# Variants of a minibinder against a Companilactobacillus protein

The target was a colicin D immunity protein domain-containing protein from Companilactobacillus, possibly represented here by a single domain. Its binding site was a mostly helical surface with an adjoining loop.

Target sequence: MGAINNKYRLLETNVLLDRFLTYREVFSEHFKTMKVIERGEALRYETYSRLADNYISNVHRFIKLCEDYIEKYHLENSQLTDKLNDYLMEVIDAISCLDTDHNVIDHSKLEKSKQKIHQKELEFMNAIGLLAN

Starting minibinder, 93 residues: GPLTPEERLEKARVEAFIAVNLFFLGVAMKYFRAGVIDVPQKFDAADKARSELLERLEAAESEEEVERIAADIKAKFIARIGEIYQEWLKRQQ

Predicted starting complex, target first:
């Protein structure tokens, strides 16, 4: 019974890792797109309002995937959930670098957010790794 | 003590689950970063391959069969990614 449960959890933990790494790339691309918009070179997103809407939509999709895993394995009161919440808070907070009314970026806020997000990514990946035991 | 034949088989199944799933991640992430596949395509391809992998490994009766299943599933996954790539090439025209 324990070995069978560990096998299922290991498989699902690798799925969670893949989803995290995928959305990490999605958020990284949004940050790159902010610079493209600033240079007036964007083909897909005319304003930071449209980019911000897409970013938040992706955050919600990622949250849903993580919540499904957490609920399935009863991890609501775990280090995994703590580190996930820390990561999500920084990802959500990063959008505040955009002034959608004036269509400008707070570059200092953006760079600080990227550093904080990176730190929380490492902590969350470590928490995922602990579940693989 | 030494593993029984049944324990060796289960160990082989678990190792194949892990190795093949990491293979899916590595291959699909490469094409995702290149913009060839999107999030739904990436997850759908991996989910379908993983579902087949699980079913076939649970039915395997020997370590040799586990190896054959792992190789076959990896080949099928590459073929599916290849189909997505060919569709992407047509859209670039």
């Amino acid at each position: 019974m324990g070995a069978i449960n560990n096998k299922y959890r290991l498989l699902e933990t690798n799925v969670l890792l893949d989803r995290f790494l995928t959305y990490r790339e999605v958020f990284s691309e949004h940050f790159k797109t902010m610079k493209v918009i600033e240079r007036g070179e964007a083909l897909r997103y005319e304003t930071y309002s449209r980019l911000a809407d897409n970013y938040i939509s992706n955050v919600h999709r990622f949250i849903k995937l993580c919540e499904d895993y957490i609920e399935k394995y009863h991890l609501e009161n775990s280090q995994l959930t703590d580190k996930l919440n820390d990561y999500l808070m920084e990802v959500i907070d990063a959008i505040s670098c955009l002034d959608t009314d004036h269509n400008v970026i707070d570059h200092s806020k953006l760079e600080k957010s990227k550093q904080k997000i990176h730190q929380k990514e490492l902590e969350f990946m470590n928490a995922i790794g602990l579940l693989a035991n | 003590g030494p593993l029984t034949p049944e324990e060796r088989l289960e160990k082989a199944r678990v190792e194949a689950f892990i190795a093949v799933n990491l293979f899916f991640l590595g291959v699909a992430m490469k094409y995702f970063r290149a913009g060839v596949i999107d999030v739904p395509q990436k997850f759908d391809a991996a989910d379908k391959a993983r579902s087949e992998l699980l079913e076939r490994l649970e039915a395997a009766e020997s370590e040799e069969e586990v190896e054959r299943i792992a190789a076959d599933i990896k080949a099928k996954f590459i073929a599916r990614i290849g189909e997505i790539y060919q569709e992407w090439l047509k859209r670039q025209q």

The site ran from target Lys7 and Tyr8 in the loop along a mix of hydrophobic, polar and charged side chains, facing helices 1 and 2 of the binder. All structures and binding effects described here were computed and, however plausible, remain unmeasured predictions. Each variant was made by mutating the running best, initially the starting design.

1. With histidine in place of Phe43, in helix 2, the variant scored far below the start and was dropped. The phenyl ring had rested against target Arg19, Thr22 and Tyr23. The variant could not be placed reliably on the target, suggesting that a smaller, more polar ring suited this patch poorly.

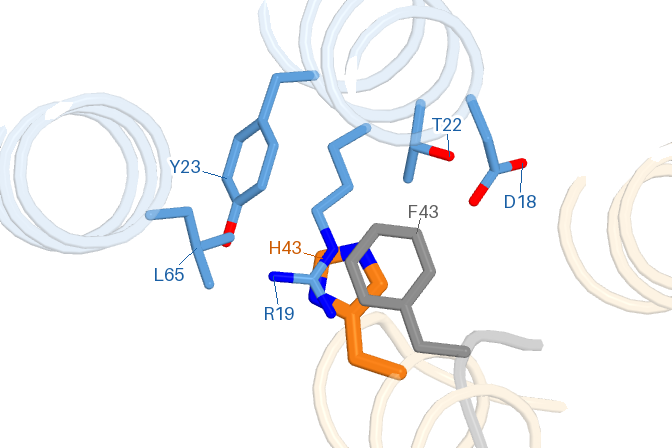
Histidine (orange) in place of binder Phe43 (gray), with target residues including Arg19, Thr22 and Tyr23 in blue. Each close-up shows one of several predicted models, with close polar atoms joined by dashes; a bond that most other predictions lack is treated as absent in the text.

2. Isoleucine in place of Phe43 gave a large predicted loss, so the start remained the running best. Again, no trustworthy bound arrangement emerged. Hydrophobicity alone seemed insufficient: the patch around target Tyr23 probably favored a broad, flat, nonpolar side chain, which neither replacement supplied.

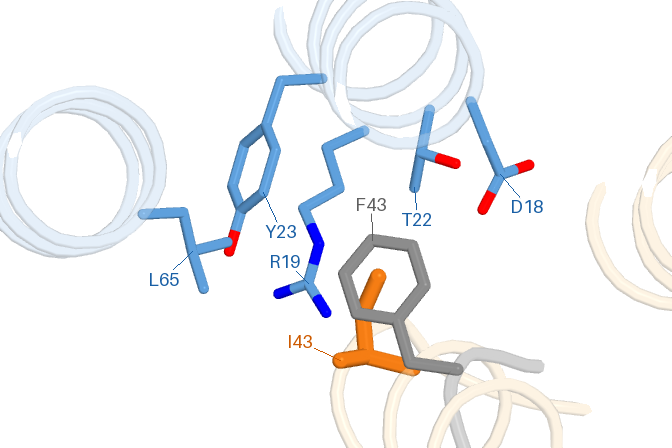
Isoleucine in place of binder Phe43, with target Arg19, Thr22, Tyr23 and Leu65.

3. Asparagine in place of Ile18 (helix 1) and aspartate in place of Pro40 (helix 2) were together predicted to improve binding greatly, and the variant became the running best. Binder Ile18 had leaned on target Leu10, whereas asparagine hydrogen-bonded to target Asn14. The proline had lacked a steady partner, and aspartate just reached target Arg61. Elsewhere, packing was gained against target Leu10, Glu25 and Val26, while a salt bridge to target Lys7 and a contact with target Tyr8 were lost. Neither mutation could be credited separately.

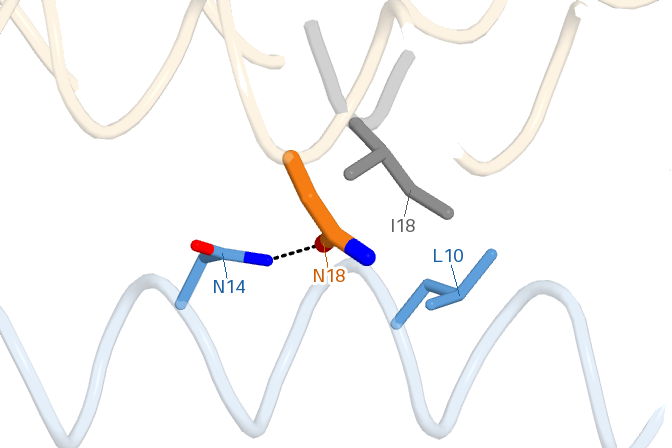
Asparagine in place of binder Ile18, with target Leu10 and Asn14.

4. Glutamate in place of Ala46, in helix 2, brought a predicted gain and was kept. Alanine had only grazed target Asp18, and glutamate put a second negative charge beside it, which did not explain the result. The binder also shifted: its Glu10 regained the salt bridge to target Lys7, its Phe17 moved from target Leu10 to Tyr8, and its Asn18 met target Leu10. Some packing against target Asn14 and Leu17 was lost. The benefit may have come from this rearrangement.

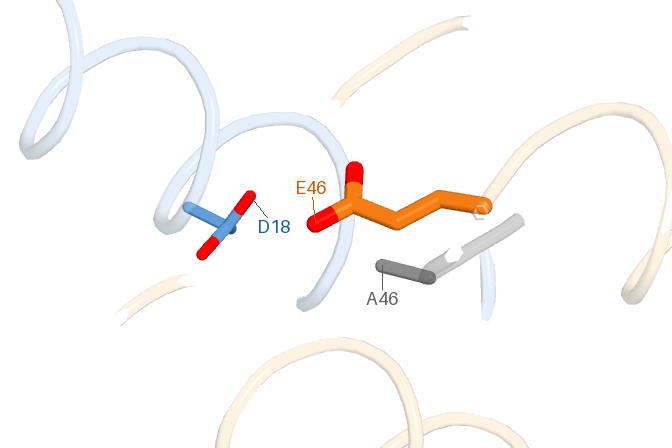
Glutamate in place of binder Ala46, with target Asp18.

5. The variant with alanine in place of Phe17, in helix 1, scored above the running best and replaced it. The ring had contacted target Lys7 and Tyr8, while the methyl group touched only Tyr8. Binder Glu10 now packed against target Lys7, and binder Arg13 came near that same positive residue. Removing a rigid, bulky ring may have let the helix settle against the target loop.

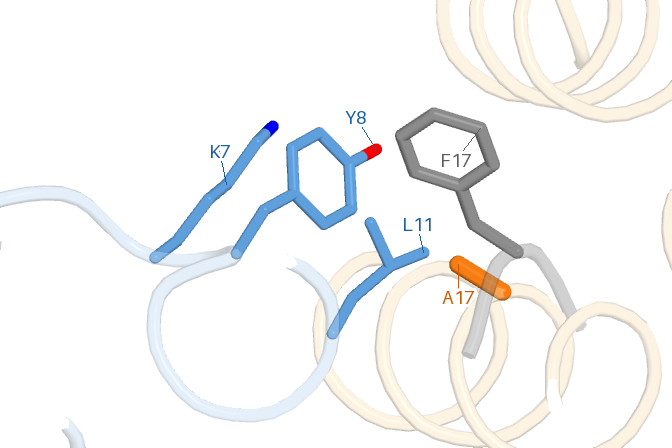
Alanine in place of binder Phe17, with target Lys7, Tyr8 and Leu11.

6. Lysine in place of Asp47, in helix 2, was predicted to be harmless but offered no gain, and was not kept. Aspartate had formed a salt bridge with target Arg19, whereas lysine found no lasting partner. That ion pair appeared dispensable, as often happens where water competes for the charges.

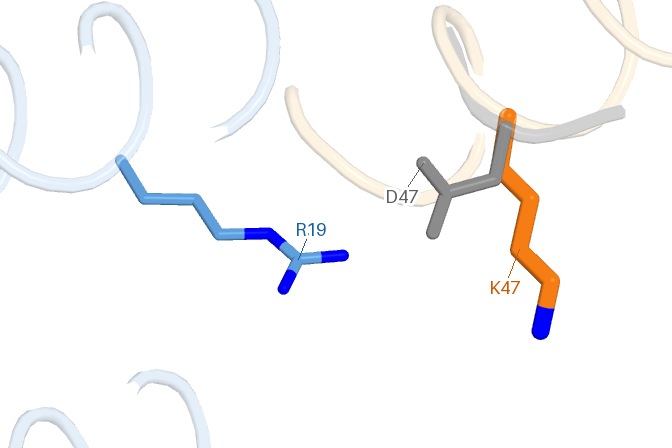
Lysine in place of binder Asp47, with target Arg19.

7. Tyrosine in place of Asn18 and threonine in place of Phe32, both in helix 1, were jointly predicted to impair binding and were discarded. Tyrosine still touched target Leu10 but lacked asparagine's hydrogen bond, which by now went to the backbone of target Leu11. Threonine lost the phenyl ring's packing against target Thr22 and Glu25. Binder Leu25 also parted from target Asn14, and binder Asp47 from target Arg19. Losing the ring was a plausible cause, although the mutations were not tested apart.

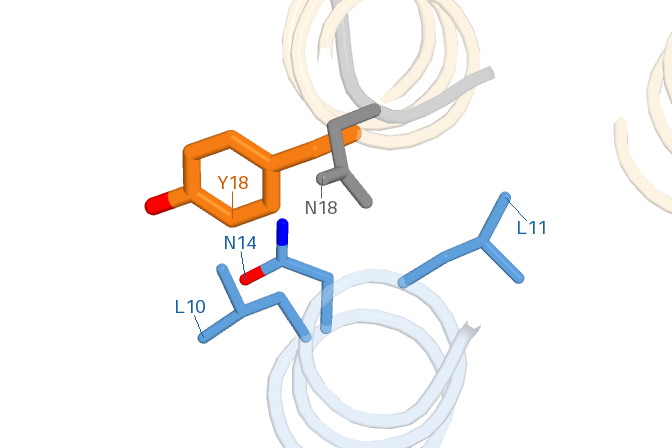
Tyrosine in place of binder Asn18, with target Leu10, Leu11 and Asn14.

8. Tryptophan in place of Met29, in helix 1, scored about level with the running best, and methionine stayed. Methionine had lain against target Leu21 and Thr22, while the indole contacted only Leu21. The position apparently had room for extra bulk but gained nothing from it.

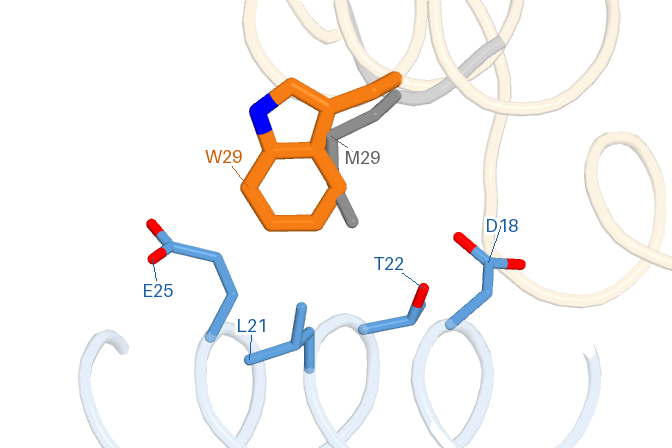
Tryptophan in place of binder Met29, with target Leu21 and Thr22.

9. Asparagine in place of Glu46 left predicted binding essentially unchanged and was not adopted. The neutral amide only brushed target Asp18 and removed the pairing of like charges. Glutamate's earlier advantage over alanine therefore probably did not depend on its charge.

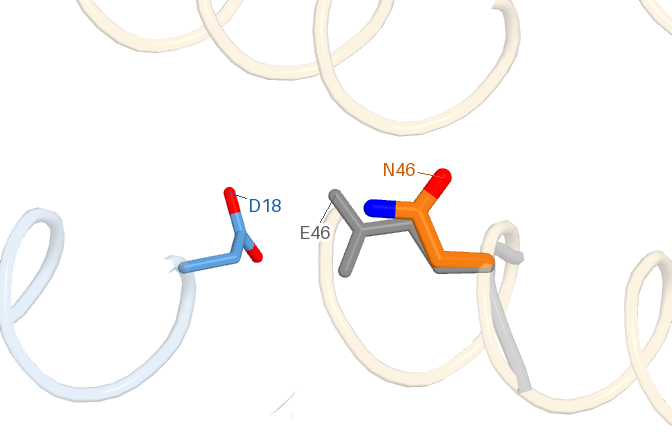
Asparagine in place of binder Glu46, with target Asp18.

10. Isoleucine in place of both Asn18 and Asp40 produced a predicted loss, and the running best stood. Binder position 18 kept its contact with target Leu10 but lost the hydrogen bond to the target Leu11 backbone. Binder position 40 lost what had become a salt bridge with target Arg61. A hydrocarbon side chain can make neither interaction, but the cost could not be assigned to one mutation.

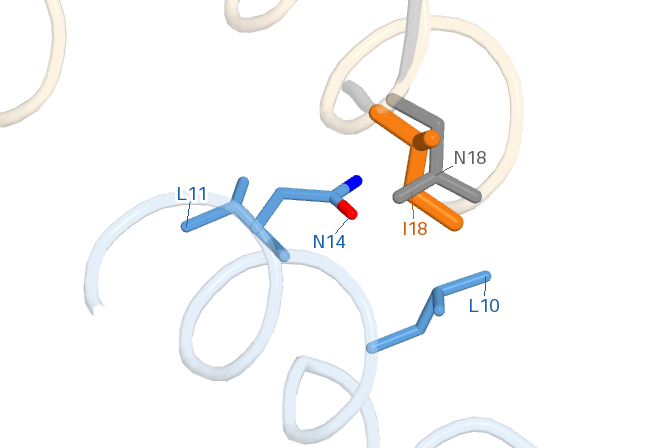
Isoleucine in place of binder Asn18, with target Leu10, Leu11 and Asn14.

11. Glycine in place of Asn18 was predicted to be neutral and was not carried forward. The packing against target Leu10 and the hydrogen bond both disappeared, leaving a faint contact with target Leu11. Asparagine's contacts thus seemed unnecessary, which pointed indirectly to binder positions 32 and 40 as sources of the losses in variants 7 and 10.

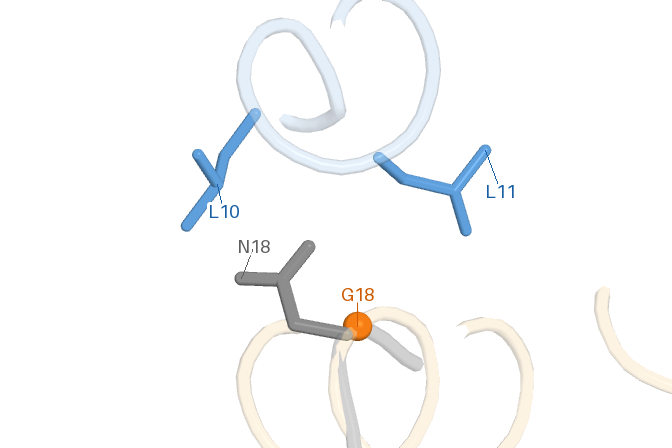
Glycine in place of binder Asn18, with target Leu10 and Leu11.

12. With lysine in place of Arg13 (helix 1) and isoleucine in place of Leu54 (helix 2), the variant scored about the same, and neither was kept. Arginine had sat near the like-charged target Lys7, while lysine made no consistent contact. Isoleucine preserved leucine's contact with target Tyr8 and also reached target Leu11. These conservative mutations looked favorable locally but brought no net predicted benefit.

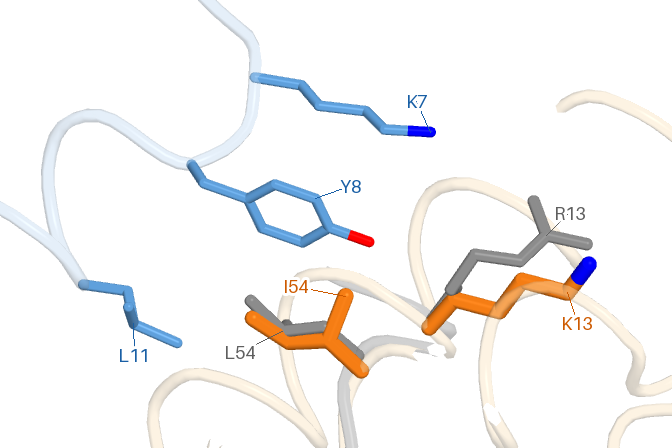
Lysine in place of binder Arg13 and isoleucine in place of binder Leu54, with target Lys7, Tyr8 and Leu11.

13. Threonine in place of Arg33, in helix 1, made little predicted difference, so arginine remained. It had packed against target Glu25 and formed a salt bridge with it, and the short, neutral threonine did neither. This ion pair, at one end of the site, seemed to contribute little.

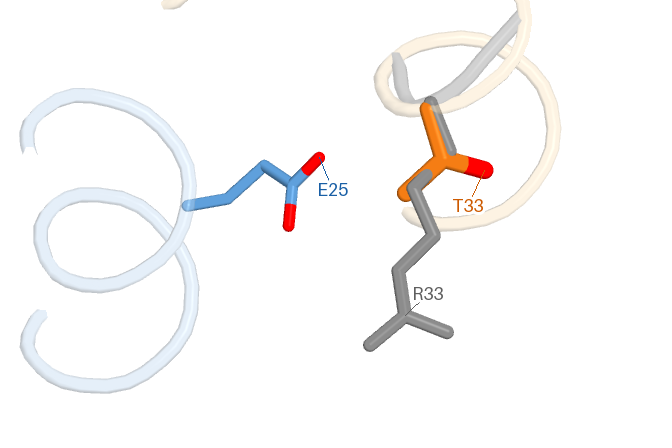
Threonine in place of binder Arg33, with target Glu25.

14. Methionine in place of Ala17 scored on a par with the running best, which was retained. Both side chains touched target Tyr8. Binder Arg13 moved away from target Lys7, while binder Asp47 and Leu54 lost their contacts with target Arg19 and Tyr8, respectively. A flexible chain may have fitted where the rigid phenyl ring had been less comfortable.

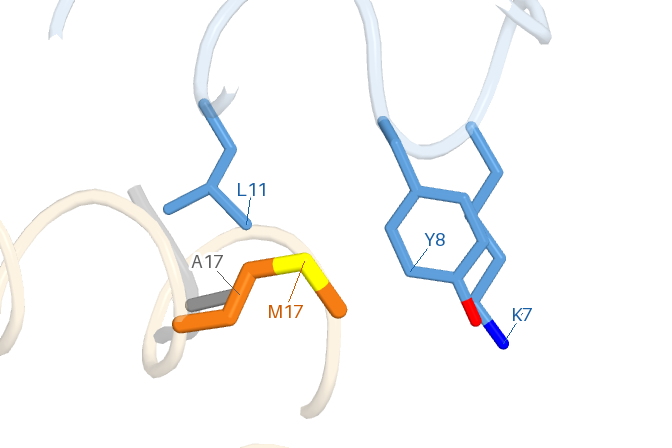
Methionine in place of binder Ala17, with target Lys7, Tyr8 and Leu11.

15. Arginine in place of Asn21, in helix 1, was predicted to be harmful and was dropped. Asparagine had packed against target Leu11. Arginine kept that contact, reached target Asn14 and Val15, and formed a salt bridge with target Asp18, but binder Leu22 and Leu25 both lost contact with target Asn14. Fitting a long, charged side chain into the interface may have cost more in desolvation and neighboring packing than it returned.

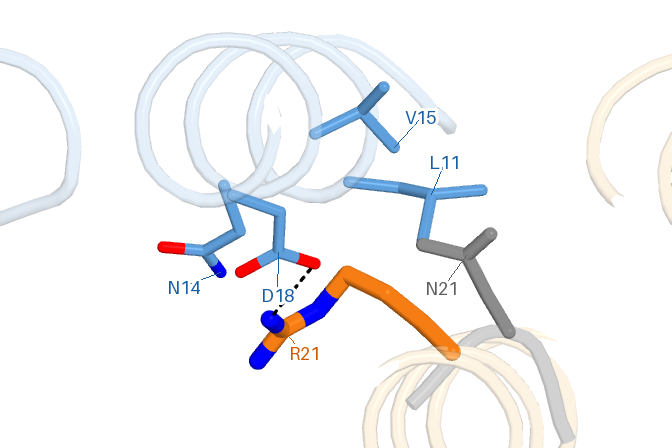
Arginine in place of binder Asn21, with target Leu11, Asn14, Val15 and Asp18.

16. Phenylalanine in place of Asn18 gave no clear predicted gain or loss and was not kept. The ring touched target Leu10 without the hydrogen bond to target Leu11, and binder Leu22 separated from target Asn14. Tolerance of both glycine and phenylalanine suggested that size mattered little here.

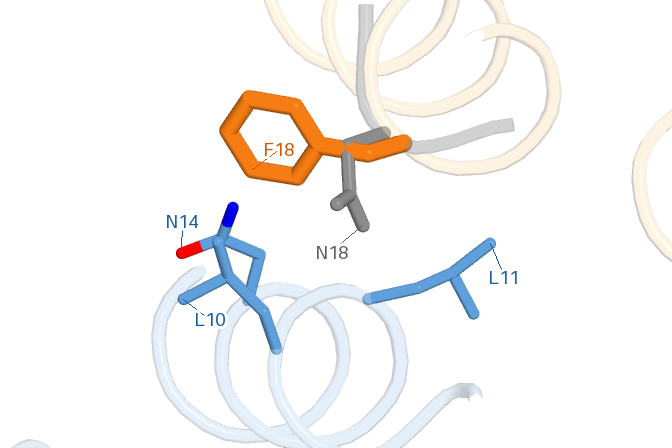
Phenylalanine in place of binder Asn18, with target Leu10, Leu11 and Asn14.

The best design overall was variant 5, which scored far above the start and had a confidently predicted interface. It carried alanine in place of Phe17, asparagine in place of Ile18, aspartate in place of Pro40 and glutamate in place of Ala46.

Final sequence: GPLTPEERLEKARVEAANAVNLFFLGVAMKYFRAGVIDVDQKFDAEDKARSELLERLEAAESEEEVERIAADIKAKFIARIGEIYQEWLKRQQ

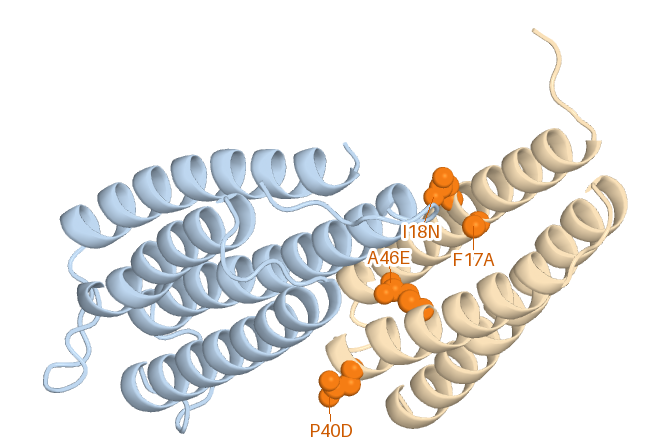
The final complex, with the target in pale blue, the binder in pale orange and side chains that differ from the start as orange spheres.

Against this target, the predictions most clearly favored phenylalanine at binder position 43, lying against target Arg19, Thr22, Tyr23 and Leu65. With evidence only from paired mutations, they also favored an aromatic ring at binder position 32, over target Thr22 and Glu25, and an acidic side chain at binder position 40, facing target Arg61. Elsewhere on the binder, they preferred alanine or flexible methionine at 17, compact asparagine at 21, and glutamate or asparagine at 46. Binder positions 18 and 29 tolerated quite different side chains, and the salt bridges from 33 and 47 were individually expendable. The choices to avoid, as modelled, were histidine or isoleucine at 43, phenylalanine at 17 beside the target loop, and arginine at 21, despite its added contacts.